Student: The target is a YahF/FdrA-like protein from Gammaproteobacteria: MRRGNIGIVGASGTGSQELSVRIHEFGGGVSQLIGTGGRDLSEKIGGLMMLDAIGMLENDPQTEIIALISKPPAPAVARKVLERARACRKPVVVCFLGRVETPVDEQGLQFARGSKEAALKAVMLSGVKQEISTCIRLTSR

The starting design is a 76-residue minibinder: QMIYRFRAEGPDFIGSAFYDDATGILYLLSDDPDDNEVRAYHMPDFPNDLAVGESVNVEAPWRGKTYHLRIRREPN

Co-folded model of the target and the binder:
Amino acid sequence: MRRGNIGIVGASGTGSQELSVRIHEFGGGVSQLIGTGGRDLSEKIGGLMMLDAIGMLENDPQTEIIALISKPPAPAVARKVLERARACRKPVVVCFLGRVETPVDEQGLQFARGSKEAALKAVMLSGVKQEISTCIRLTSR
Amino acid sequence: QMIYRFRAEGPDFIGSAFYDDATGILYLLSDDPDDNEVRAYHMPDFPNDLAVGESVNVEAPWRGKTYHLRIRREPN
């Protein structure tokens, strides 16, 4: 059985499990799932485990795409995580569940509003091909 | 590579659409938690320059069913 190429870092156990299930359903596969605990992105903890996990996945040759999922982090922690993600050599998809505003996508850094969208974006980046139809057309207006 | 976000709504589908301008592929993703099928269409003529709030209509056949959808641009 071939391992997938999408690595997950989750500060939400339920969110991580849902993301993994959707990635599989969408034809992708998970290389690793690293759970950091629900308190990791608090101001007190400061995202320490997620920052370390991003580095581990960046250096994992099986991981080609990194997906982050969590409850909304403290604002200063969010900035740290996004700075680390921007510096990552691999594409990163970020899902801060329940956040009203999402940042604008950047080269190599995409945002998702929920686990289903995060899974789709990760699979799109992974190079796994879905069944593709050519039978679609615009209609008026 | 840019991925553009849309709302996709019709009589038999309510959800989101995502257009990848590097590949010309439009993806439909249902809001229904029990509909986890990714519907993908190669559509290089899809207008990816719509302003937020603007829309187009498509006929999107998939496995014997045709979805008649209004696809409206949203902020990414």

Where do they meet?

Tutor: The binder's sheet covers target helix residues including F26, K116, E117, L120 and M124, while its fourth and fifth strands pair with the target's backbone at S133, R137 and T139. All structures and binding effects here are predicted, not measured.

Student: Binder V58, in the fifth strand, rests against target I136 and L138. What would you anticipate from V58I?

Tutor: Essentially no change in predicted binding, so the starting design remains the baseline. Isoleucine keeps L138 but loses I136, and its extra carbon seems to buy nothing.

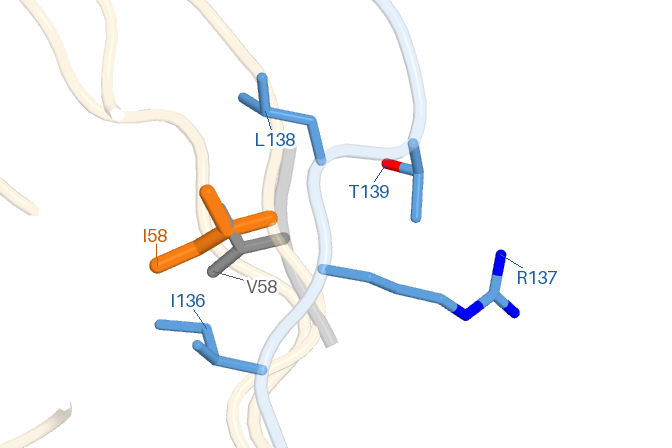
V58I beside target I136 and L138, with the old side chain gray, the new one orange and target residues blue. Each close-up shows one of several predicted models, with close polar atoms joined by dashes; some don't hold up in repeat predictions, and the text doesn't count them.

Student: Binder R5 and E59 form salt bridges with target E117 and R137, A40 meets I132 and S133, and V58 meets I136 and L138. Any benefit from R5W+A40S+V58N+E59F?

Tutor: None, it's a large predicted liability. S40 preserves its contacts, but both bridges disappear, N58 hardly reaches the target, and F59 loses backbone pairing with R137. Any of these could contribute.

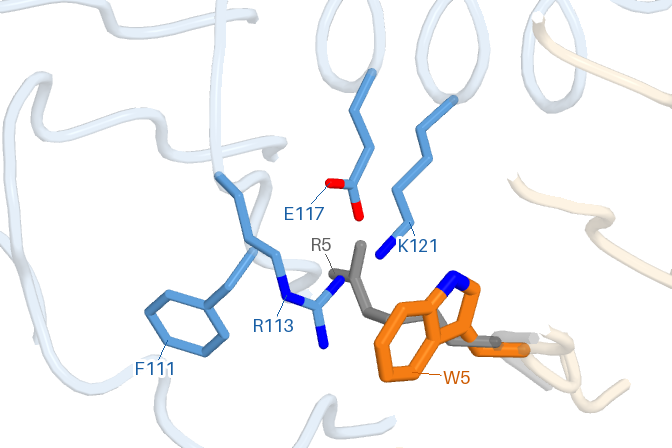
R5W near target R113, E117 and K121.

Student: Binder loop residue M43 lies against target I136, R137 and L138. Will M43F let it engage more strongly?

Tutor: Yes, more strongly in the prediction, and this becomes the baseline. Phenylalanine touches the same residues, perhaps filling the space better with its rigid ring. The binder's terminal N76 also gains contacts with target T102, V104 and R113.

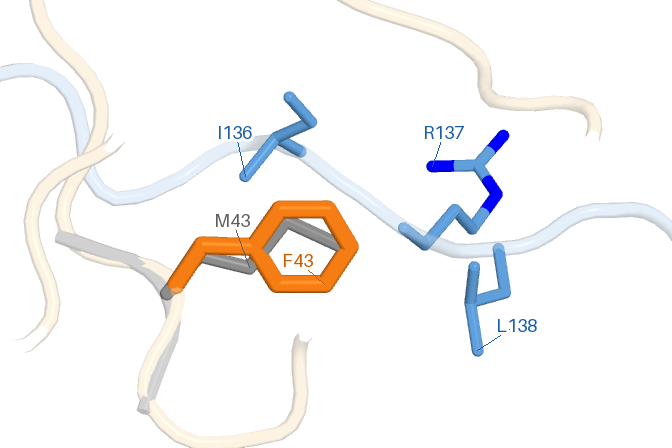
M43F beside target I136, R137 and L138.

Student: Binder L26, in the third strand, only grazes target I136. Is L26K a downgrade from the baseline?

Tutor: Yes, a predicted downgrade. Lysine does settle against I136, but binder R5 and N36 lose hydrogen bonds to target T102 and K116. A charge may be unwelcome in these nonpolar surroundings.

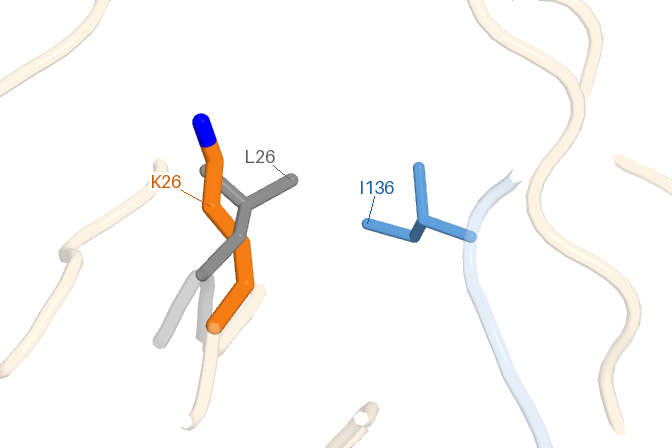
L26K beside target I136.

Student: Binder R5 contacts target T102, R113 and E117; N36 contacts R22, E25 and K116; V56 touches L138 and R141; and E59 bridges to R137. How would you classify R5K+N36Q+V56M+E59D?

Tutor: Strongly detrimental to computed affinity. K5 retains only E117, Q36 only R22, and M56 only L138. The shorter D59 keeps its backbone pairing but loses the salt bridge. Conservative mutations may add up, though their effects can't be separated here.

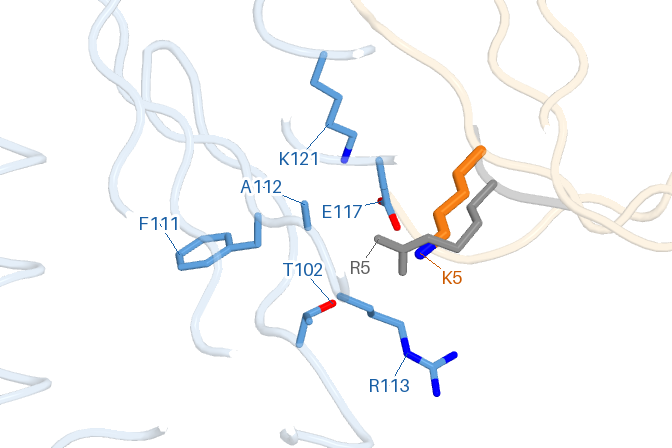
R5K near target T102, R113 and E117.

Student: Binder L29, in the third strand, nestles among target F26, K116 and L120. Can L29P be regarded as beneficial?

Tutor: No, it is predicted to be detrimental. Proline keeps only L120. It has less reach and lacks a backbone amide hydrogen, so it may both leave a gap and disturb the strand.

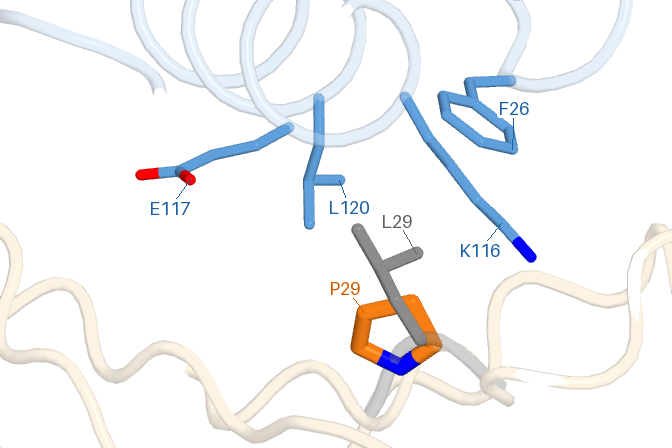
L29P near target F26, K116 and L120.

Student: Binder D20, in the second strand, touches target M124. What would you expect from D20F?

Tutor: A predicted improvement, so the baseline now carries M43F+D20F. F20 also touches M124, and an aromatic ring probably suits that nonpolar side chain better than a carboxylate does. The gain comes despite binder N36 losing contacts with target R22 and K116.

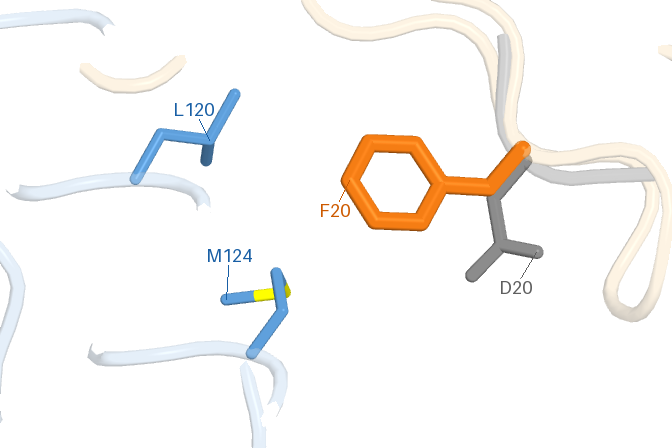
D20F beside target L120 and M124.

Student: Binder R5, in the first strand, bridges to target E117 but sits near the positive R113 and K121. Any benefit from R5Q?

Tutor: None, predicted binding is far worse. Glutamine scarcely reaches any of them. The salt bridge and arginine's packing against R113 apparently outweigh any repulsion between like charges.

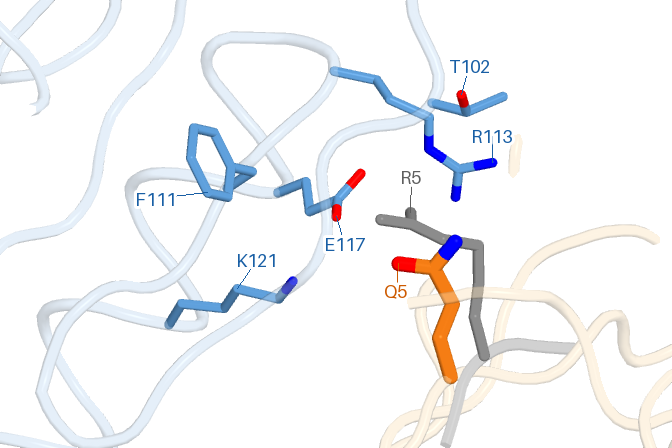
R5Q near target R113, E117 and K121.

Student: Binder Y41, in the fourth strand, lies on target S133 and I136. Will Y41I strengthen engagement?

Tutor: No, it is expected to bind much less strongly. Isoleucine keeps I136 but loses S133, while binder F43 loses target R137 and V58 loses L138. A flat ring may support this cluster in a way a shorter, branched side chain cannot.

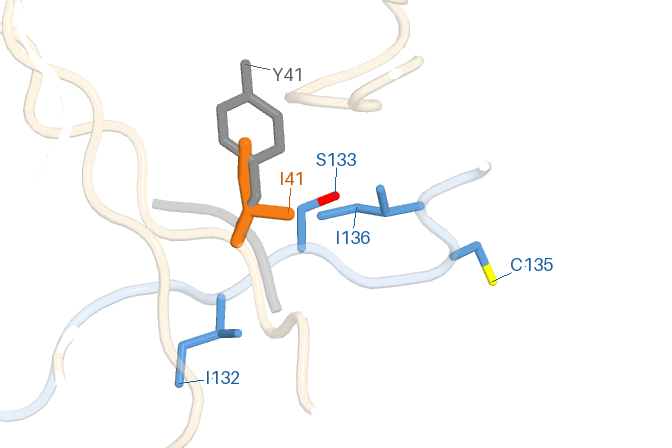
Y41I near target S133 and I136.

Student: Take binder L29 again, against target F26, K116 and L120. Should L29A be considered a downgrade?

Tutor: Yes, the prediction is a downgrade. Alanine merely brushes K116, and binder A40 and H42 lose their backbone bonds to target S133. As with proline, the side chain seems too small for the site.

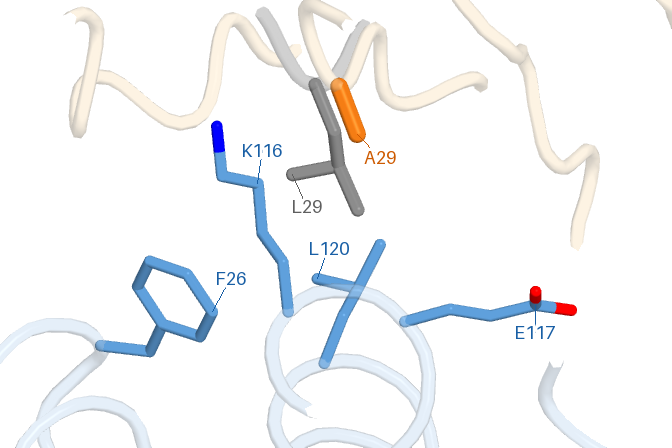
L29A near target F26, K116 and L120.

Student: Binder Q1 has no stable contact with the target. Is Q1R enhancing, neutral or detrimental?

Tutor: Detrimental to modelled affinity. Arginine finds no stable partner either. Binder N76 loses a hydrogen bond to target R113, but the contacts don't really explain the result.

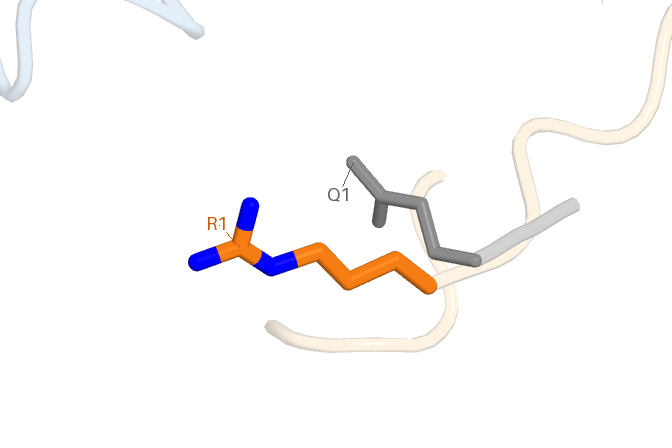
Q1R, with no target residue close enough to draw.

Student: Binder L29 and V58 occupy their nonpolar patches, L50 skims target R141, and P61 touches C135. Is L29I+L50T+V58L+P61G beneficial?

Tutor: No, it is predicted to be highly detrimental. No reliable bound arrangement emerges, so there are no new contacts to interpret and no single mutation to blame.

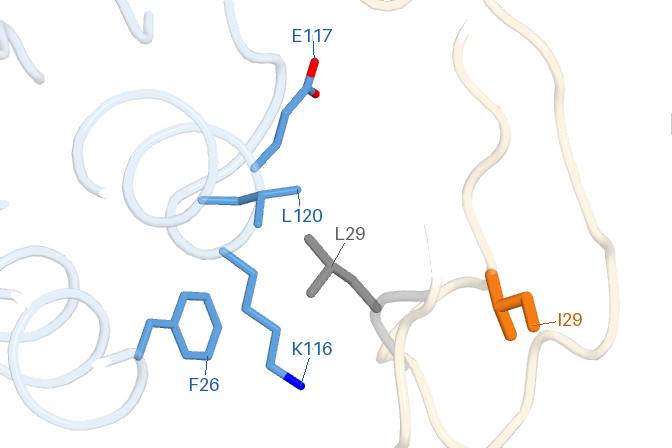
L29I near target F26, K116 and L120, with the variant superimposed on the earlier design's pose.

Student: Binder L26 makes only glancing contact with target I136. What do you anticipate from L26F?

Tutor: A decline in predicted binding. The ring reaches target C135, but binder F43 and P47 lose L138, and E59 no longer lies against R137. As with lysine, a new contact here seems to cost others elsewhere.

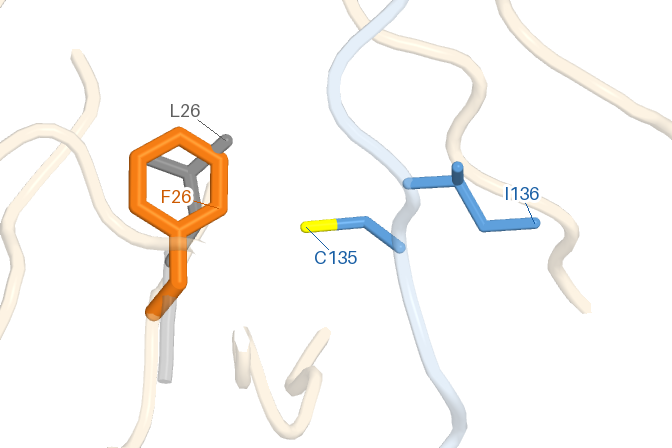
L26F beside target C135 and I136.

Student: Binder P47 touches target L138 and R141, L29 sits among F26, K116 and L120, and L26 and L50 graze I136 and R141. Any benefit from L26W+L29Q+P47N+L50N?

Tutor: None, it's a severe predicted liability, and the binder's placement is too uncertain to assign contacts. Making position 29 polar could hurt, but this variant doesn't isolate that.

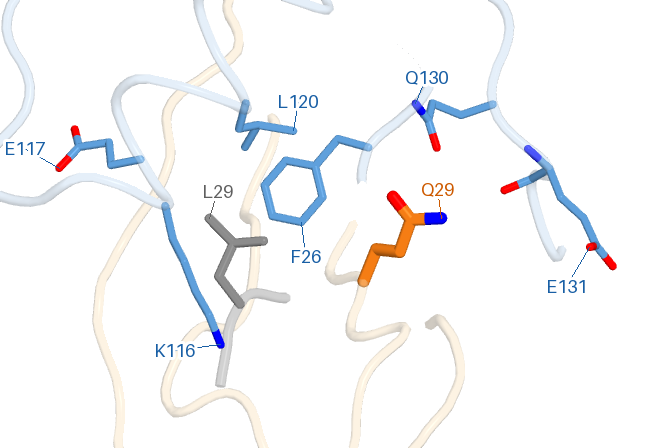
L29Q near target F26, K116 and L120, with the variant overlaid on the earlier design's pose.

Student: Binder F20 rests on target M124. Will F20R make it engage more strongly?

Tutor: No, far less strongly by prediction. Arginine hardly meets M124, and binder F18 loses target E117 and L120. Both charged residues tried here trail phenylalanine, suggesting a preference for nonpolar surface.

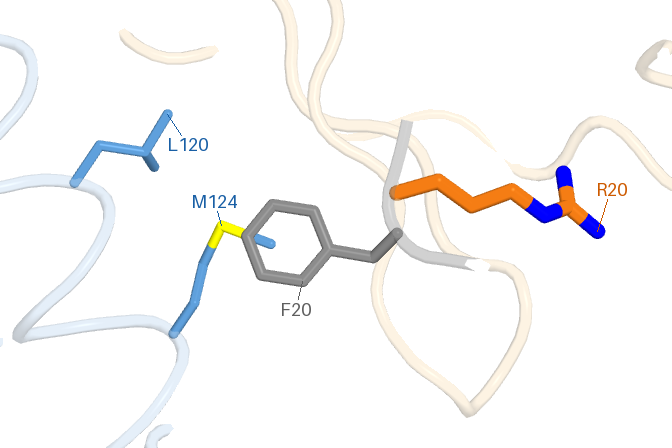
F20R beside target L120 and M124.

Student: Binder Y27 covers target L120 and M124, Y41 covers S133 and I136, N57 hydrogen-bonds to T139 and S140, and P61 touches C135. Is Y27F+Y41F+N57D+P61V a downgrade?

Tutor: No, a predicted upgrade, and it becomes the baseline. F27, F41 and D57 preserve those contacts, so the tyrosine hydroxyls look dispensable. V61 adds backbone hydrogen bonds with target S133 and C135, plausibly helped by the amide hydrogen that proline lacks. Binder N36 also regains target R22 and K116. No one mutation can take the credit.

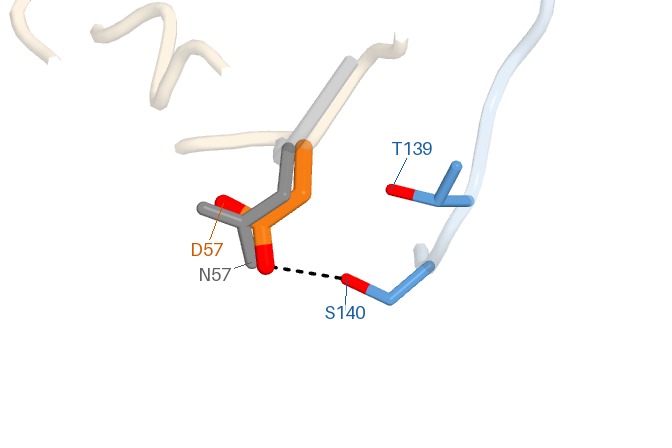
N57D beside target T139 and S140.

Student: Which design is best overall?

Tutor: The one carrying D20F+Y27F+Y41F+M43F+N57D+P61V. It has a confidently modelled interface and is predicted to bind far better than the start: QMIYRFRAEGPDFIGSAFYFDATGILFLLSDDPDDNEVRAFHFPDFPNDLAVGESVDVEAVWRGKTYHLRIRREPN

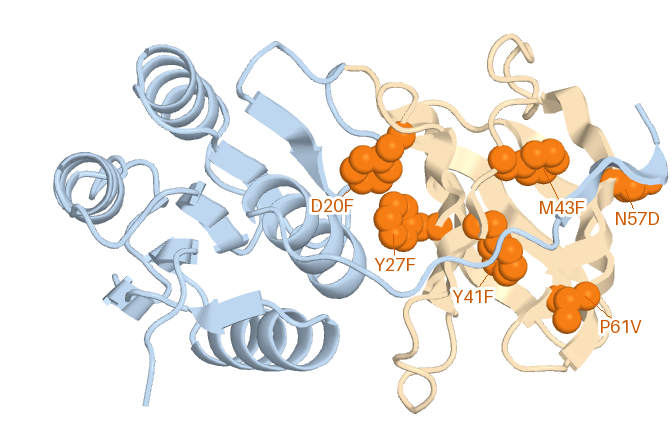
The final complex, with the target pale blue, the binder pale orange and side chains that differ from the start as orange spheres.

Student: So what does this target want from a binder?

Tutor: The predictions favor nonpolar cover for its helices: binder L29 against target F26, K116 and L120, and aromatic rings at binder positions 20 and 27 over L120 and M124. Nearby, they favor arginine at binder position 5, bridging to target E117.

Along target S133 to S140, they favor backbone pairing supported by rings at binder positions 41 and 43, with valine or isoleucine at 58. The best design also keeps binder E59 opposite target R137 and has valine at 61, although those positions change only in combinations.

They argue against charge at binder position 20, shrinking L29, trading R5 for glutamine, removing the ring at 41, or putting lysine or phenylalanine at 26, where an added contact comes with losses elsewhere.